User: The target is DNA topoisomerase IV from Cytophagales, possibly just one domain of it, and the binder is a 74-residue minibinder.

Target: MLYLLSLILIGYTSFSTNTCQSIKSGTFKTVSHIEGAAPITTIIERVGDIQYERSEQLGAAYKFKVEWINDCTYTLTWLETIKDENNFGYPEEMVLTIEVLEVNADYYIQSASSNLFDDKIEGRVEIIK

Starting design: NNKKKVAFQVGDKIVVIKDADLFKFFLSILMKPSLDTDEALDLLERFKKKYPDKVAIFPVEEAEEKLEEIAKEE

Folding the sequences together gives this model.
Amino acid sequence: MLYLLSLILIGYTSFSTNTCQSIKSGTFKTVSHIEGAAPITTIIERVGDIQYERSEQLGAAYKFKVEWINDCTYTLTWLETIKDENNFGYPEEMVLTIEVLEVNADYYIQSASSNLFDDKIEGRVEIIK
Amino acid sequence: NNKKKVAFQVGDKIVVIKDADLFKFFLSILMKPSLDTDEALDLLERFKKKYPDKVAIFPVEEAEEKLEEIAKEE
Repeated sequence: MLYLLSLILIGYTSFSTNTCQSIKSGTFKTVSHIEGAAPITTIIERVGDIQYERSEQLGAAYKFKVEWINDCTYTLTWLETIKDENNFGYPEEMVLTIEVLEVNADYYIQSASSNLFDDKIEGRVEIIK
Repeated sequence: NNKKKVAFQVGDKIVVIKDADLFKFFLSILMKPSLDTDEALDLLERFKKKYPDKVAIFPVEEAEEKLEEIAKEE
């Protein structure tokens, strides 16, 4: 009986701890529809203070520095362009601020803003297990 | 040279971004969240409102005429 209550409390504390903590590392996916029937898929890999992003449709891959400024907000700063087959480039002086607004088992909602533009863009990011 | 123009289709609209830095910003944002067609168009309409000389948006049915006019702006 006491052993069962301890398991419940451990499970509860793990579940009730910072949900933004669960996405500080992992693999994520976004799908955006900007070219008719050919959606743009981005795979995001966040590990420690590094984030990789790649899209086959764009022929692009980038490496970023991740800095968490509070439990649910982090910045992305460009570190390296790994692939840029279409010579799009990247705005190297841009710093994105990502605020995580909601986390659940399958996706999280974020708000992105930058030092270059005043707008905030909200959107969904899929969590890949 | 910031005069590079990029044209692409989103839904039933053609979008032309006439500024290379704005296009790079659009791509960087597009990769972060998932956007459907309506959300992507809403974002691009906001860019057009803020930077009217850098963004053109028109129906795909007008593409031949409008793209020719934009190409002549050089």

How does the design sit on the target?

Expert: All structures and effects here come from computation, not experiment. The binder's first helix runs from the target's Phe88 and Phe117 loops across a sheet. The loop after that helix hydrogen-bonds to the target around Ser32 and Arg124, and the second helix reaches the target's Asp119 and Ile121. Each mutant is built on the best design so far, the template.

User: How would binding shift if the binder took on F23P? Its Phe23 rests against the target's Phe88.

Expert: It would likely weaken sharply. No reliable bound pose emerges. Proline removes the aromatic ring and probably disturbs the first helix too.

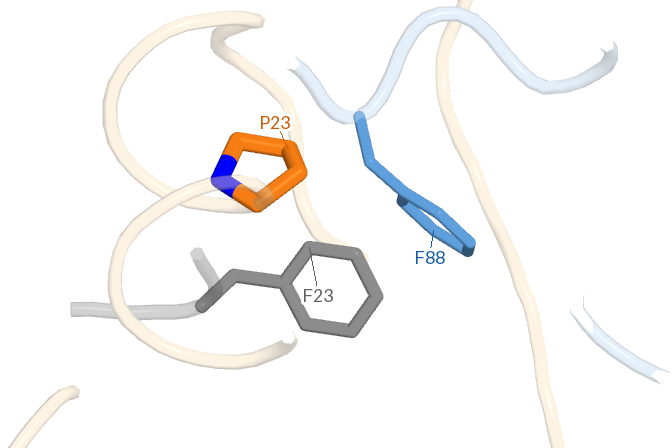
F23P beside the target's Phe88, with the old side chain gray, the new one orange and the target blue. Here and below, any dashes link polar atoms that lie close in one sampled model; a bond that most other predictions lack is treated as absent in the text.

User: Do I29T and L43G strengthen or weaken the complex? Both original residues touch the target's Ile121.

Expert: They are predicted to weaken it greatly, leaving the binder's placement uncertain. Polar threonine and tiny glycine plausibly strip the hydrophobic cover from that isoleucine, though their effects can't be separated.

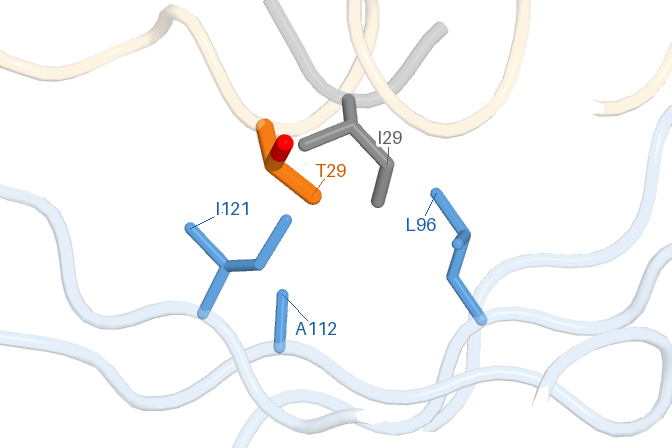
I29T with the target's Leu96, Ala112 and Ile121.

User: Is the K32L, K50M mutant tighter or looser than the template? Binder Lys32 pairs with target Glu53 and lies against Leu76 and Leu96, while binder Lys50 pairs with target Asp119.

Expert: Looser, by prediction, with no dependable pose. Neither replacement carries a charge, so losing the salt bridges is a likely cause.

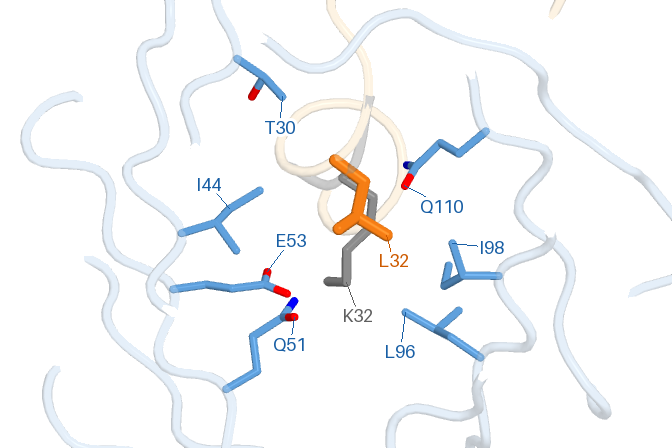
K32L among the target's Glu53, Leu96 and Gln110.

User: What's the verdict on I29V with Y51L? Binder Ile29 meets target Ile121, and binder Tyr51 meets target Phe117.

Expert: Unfavourable, with weaker binding expected. The new contacts can't be read with confidence. Both side chains stay hydrophobic but shrink, and may no longer fill the space.

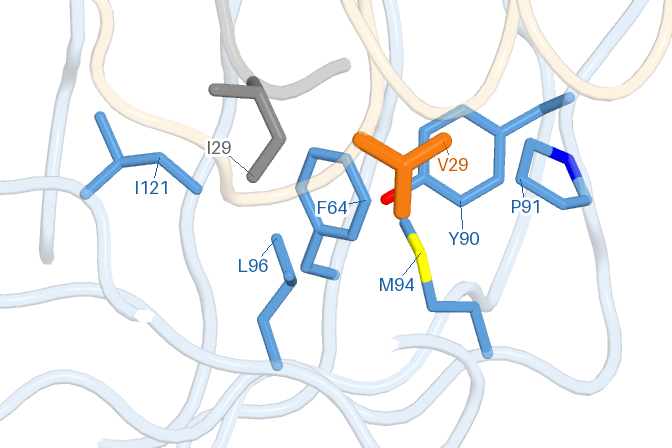
I29V laid onto the template's pose, near the target's Met94, Leu96 and Ile121.

User: What happens with K32Y and T37S? Binder Lys32 has that bridge to target Glu53, while binder Thr37 only grazes target His33.

Expert: Predicted binding gets weaker, and the docking is uncertain. Tyrosine, like leucine, cannot replace the charge at position 32, although neither mutant tests that position alone.

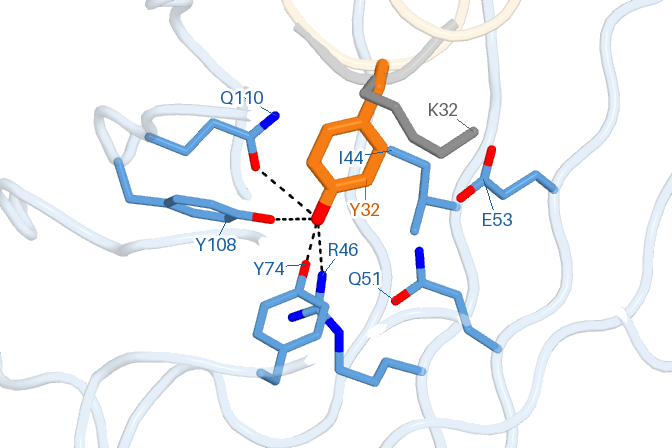
K32Y near the target's Ile44, Glu53 and Gln110.

User: How would binding shift with L30V and S34G? Binder Leu30 hydrogen-bonds through its backbone to target Ser32. Binder Ser34 touches the target's Thr30 and bonds to its backbone at Val31 and Arg124.

Expert: It would probably weaken, and no clear pose is found. Glycine loses the hydroxyl and loosens the loop, while beta-branched valine suits a helix less well than leucine. Either could matter.

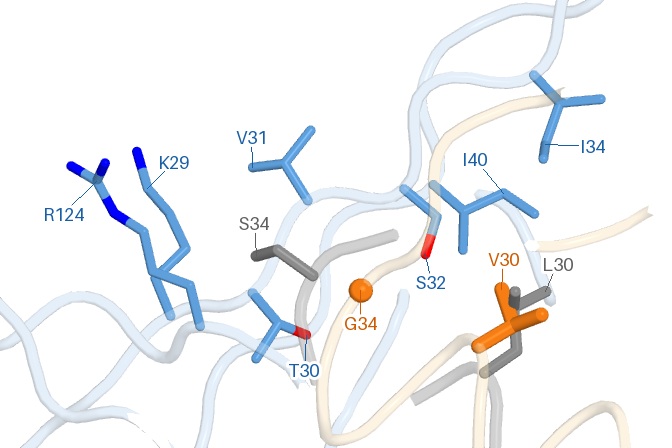
S34G and L30V with the target's Thr30, Val31, Ser32 and Arg124.

User: Do F23L and L30K strengthen or weaken the complex? They replace the ring on target Phe88 and the leucine beside target Ser32.

Expert: They weaken the modelled complex severely, leaving no trustworthy pose. Another large loss without binder Phe23 suggests its ring matters, but the new charge at position 30 may share the blame.

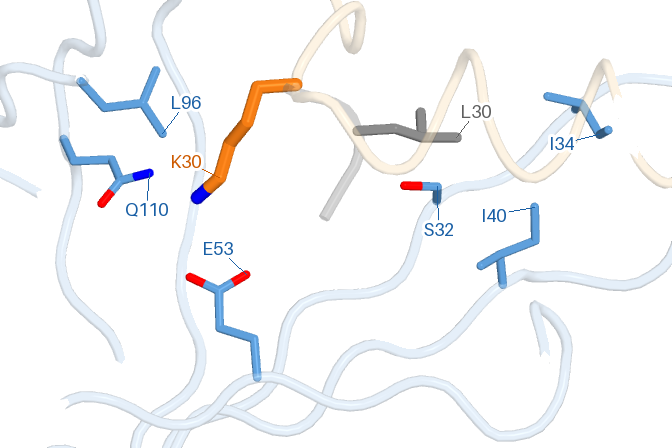
L30K near the target's Ser32, Ile34 and Ile40.

User: Is the D36F, A40P mutant tighter or looser? Binder Asp36 and Ala40 only brush the target's His33 and Ile34, respectively.

Expert: Looser, as computed, and its placement is unresolved. Such faint contacts explain little, but proline may distort the second helix.

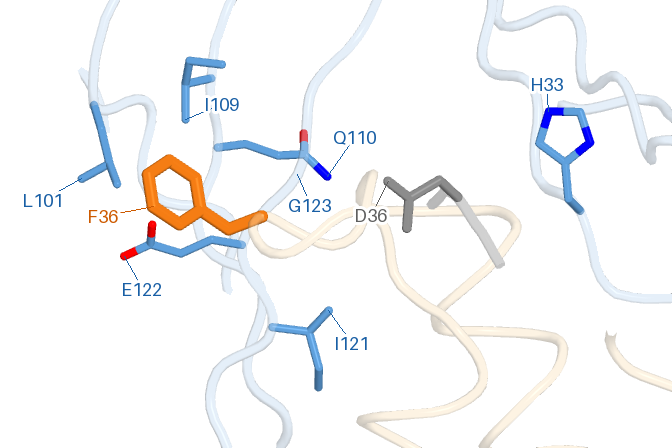
D36F laid onto the template's pose, with the target's His33, Gln110 and Glu122.

User: What's the verdict on L22I? Binder Leu22 leans on target Phe117.

Expert: Neutral. Predicted binding is about the same, so the template stays. Binder Ile22 makes no lasting target contact, but binder Phe47 now reaches target Phe117, which may compensate.

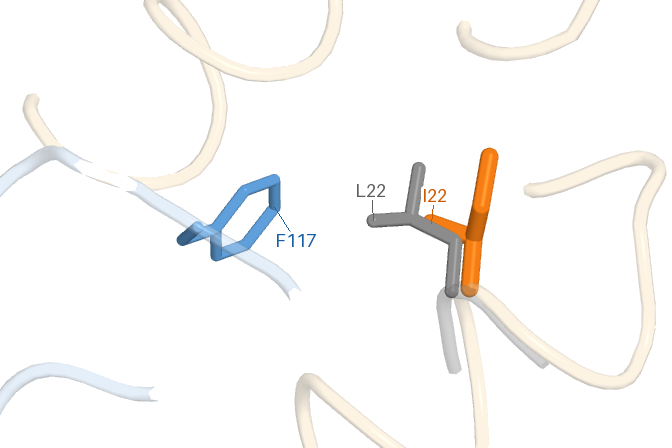
L22I beside the target's Phe117.

User: What happens if we go with S34T and R46E? Binder Ser34 bonds to the target's Val31 and Arg124. Binder Arg46 forms a salt bridge with the target's Asp119 and bonds to its Lys120 backbone.

Expert: Binding is expected to weaken, with no convincing pose. Glutamate may repel the aspartate, and threonine's extra methyl may crowd the loop's hydrogen bonds.

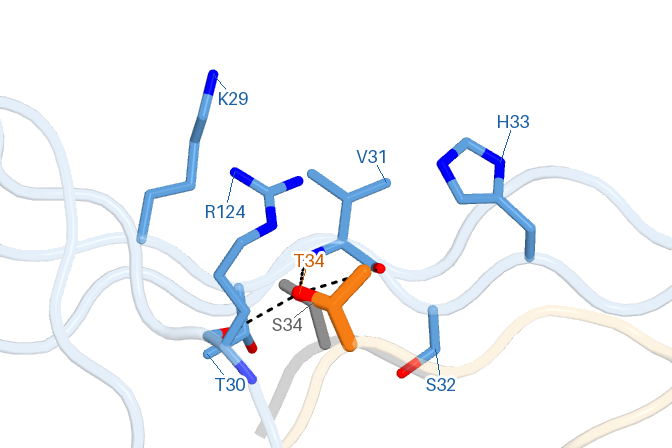
S34T among the target's Thr30, Val31 and Arg124.

User: How would binding shift with F25W and P33L? Binder Phe25 sits on the target's Met94, Ser114 and Phe117. Binder Pro33 touches target Gly123, and its backbone bonds to target Ser32.

Expert: It would probably strengthen greatly, and this mutant becomes the template. Both positions keep their contacts. Binder Trp25 adds the target's Leu96, Ala112, Ser113 and Ile121, while binder Leu33 adds the target's Gln110, Ile121 and Glu122. Fuller coverage of the sheet is the likely benefit. Elsewhere, binder Lys32 and Tyr51 gain hydrogen bonds to target Gln110 and Asp119, respectively, while binder Arg46 loses its salt bridge and hydrogen bond.

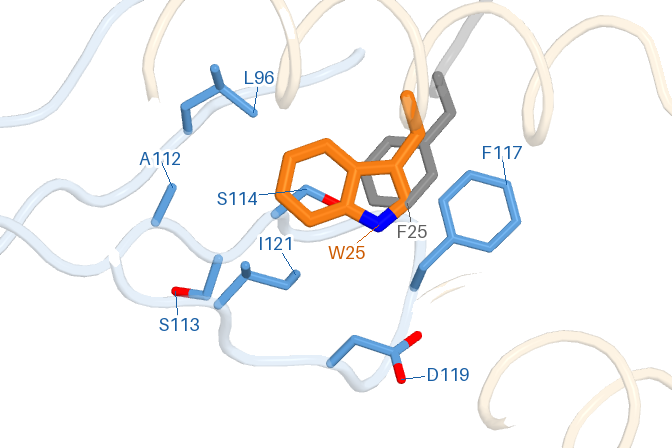
F25W among the target's Leu96, Ala112, Ser114, Phe117 and Ile121.

User: Do W25F and L33F, replacing those two residues on the sheet, strengthen or weaken the complex?

Expert: Neither, by prediction, so Trp25 and Leu33 stay in the template. Binder Phe25 reaches only the target's Met94, Phe117 and Ile121, while binder Phe33 keeps leucine's contacts and adds target Ala112. This mutant differs from the starting design only at position 33, so replacing that proline with phenylalanine is enough for a large predicted gain.

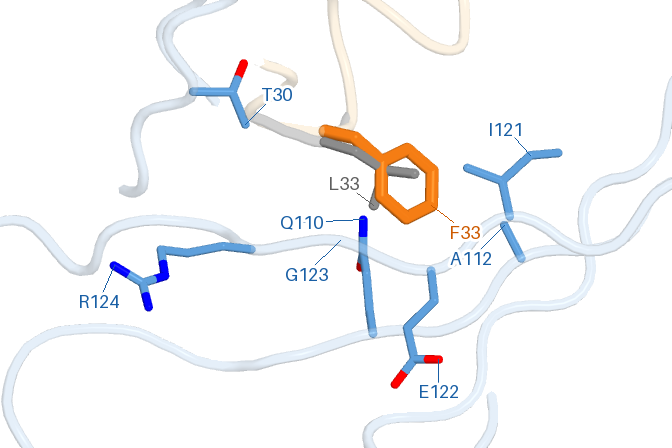
L33F with the target's Gln110, Ala112, Ile121 and Gly123.

User: Is the S28P, R46N mutant tighter or looser? In the template, binder Ser28 skims the target's Tyr90, Met94 and Leu96, and binder Arg46 skims its Lys120 and Ile121.

Expert: Much looser in the prediction. Binder Pro28 presses against the target's Tyr90, Pro91 and Met94, and binder Asn46 has no stable target partner. Binder Asp21 and Leu22 come off target Phe117, and binder Trp25 leaves target Leu96. Proline may bend the first helix, costing more than its new contacts return.

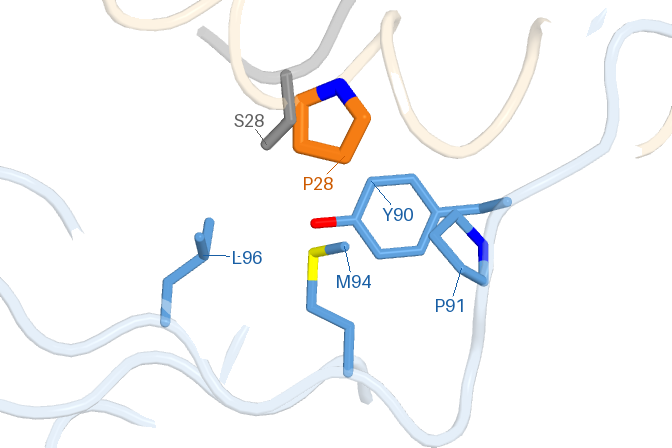
S28P near the target's Tyr90, Pro91, Met94 and Leu96.

User: What's the verdict on M31F with K50R? Binder Met31 nestles among the target's Thr42, Glu53, Leu58 and Tyr62. Binder Lys50 pairs with the target's Asp119 and bonds to its Asp118 backbone.

Expert: Unfavourable, with weaker computed binding. Binder Phe31 adds the target's Arg54 and Ser55, and binder Arg50 keeps the salt bridge but loses the backbone bond. Hydrogen bonds from binder Gly11 to target Glu35 and from binder Leu30 to target Ser32 also vanish. The extra bulk may nudge the binder out of register.

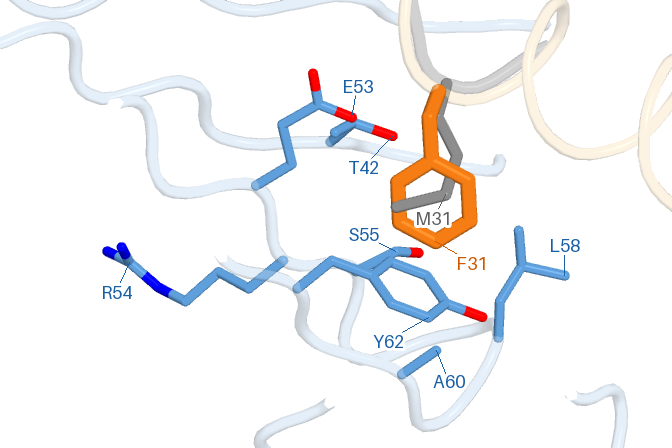
M31F among the target's Thr42, Glu53, Leu58 and Tyr62.

User: What happens with V10A and K24R? Binder Val10 touches target Ile34. Binder Lys24 lies along the target's Gly89, Tyr90 and Pro91 and bonds to its Phe88 backbone.

Expert: Predicted binding improves, and both substitutions join the template. Binder Arg24 keeps the same partners, while binder Ala10 hardly reaches target Ile34. Binder Ala40 now meets that isoleucine, and binder Leu30 settles against target Ser32. The smaller alanine may allow closer seating, but neither substitution can be credited alone.

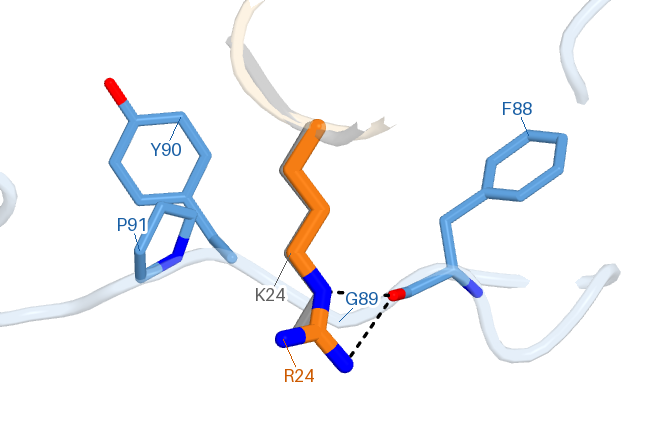
K24R along the target's Phe88, Gly89, Tyr90 and Pro91.

User: How would binding shift with T37K? Binder Thr37 now hydrogen-bonds to the target's backbone at His33 and Glu35, and rests against that glutamate.

Expert: It would probably strengthen, so the substitution is kept. Binder Lys37 gives up those hydrogen bonds but stays against target Glu35. Binder Trp25 gains a hydrogen bond to target Asp119, binder Tyr51 closes on the same residue, and binder Ala40 leaves target Ile34. Attraction between lysine and glutamate may help, but no salt bridge appears, so the contacts explain this only partly.

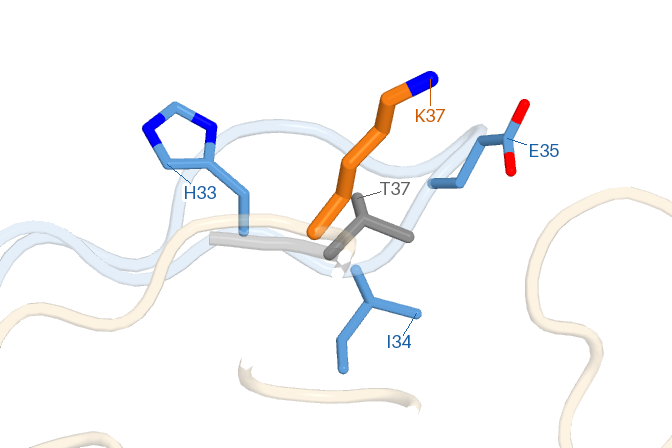
T37K beside the target's His33, Ile34 and Glu35.

User: Which design comes out best overall?

Expert: The one carrying V10A, K24R, F25W, P33L and T37K. It is predicted to bind far better than the start, with a confidently modelled interface.

Its sequence: NNKKKVAFQAGDKIVVIKDADLFRWFLSILMKLSLDKDEALDLLERFKKKYPDKVAIFPVEEAEEKLEEIAKEE

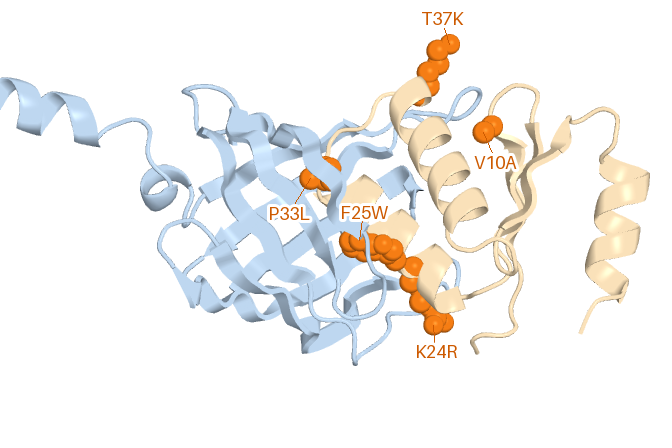
The final complex, with the target pale blue, the binder pale orange and side chains that differ from the start as orange spheres.

User: What does this target want from a binder?

Expert: The predictions favour hydrophobic coverage of the sheet around target Ile121. The clearest lesson is leucine or phenylalanine in place of proline at binder position 33, alongside an aromatic residue at 25. They also favour keeping binder Phe23 against target Phe88, and lysine at binder position 37 beside target Glu35.

Evidence from paired substitutions is less direct. It supports the binder's Ile29 and Leu43 on target Ile121, Tyr51 on target Phe117, flexible Met31 near target Tyr62, and Ser34 bonding to the target backbone. Binder Lys32 and Lys50 suit the target's acidic Glu53 and Asp119, and binder Ala10 with Arg24 is favoured as a pair.

The predictions argue against putting proline in the helices, shrinking the hydrophobic residues on target Ile121, or removing positive charges that face the target's acids. Extra contacts at one position are no guarantee either, since they can come with losses elsewhere in the interface.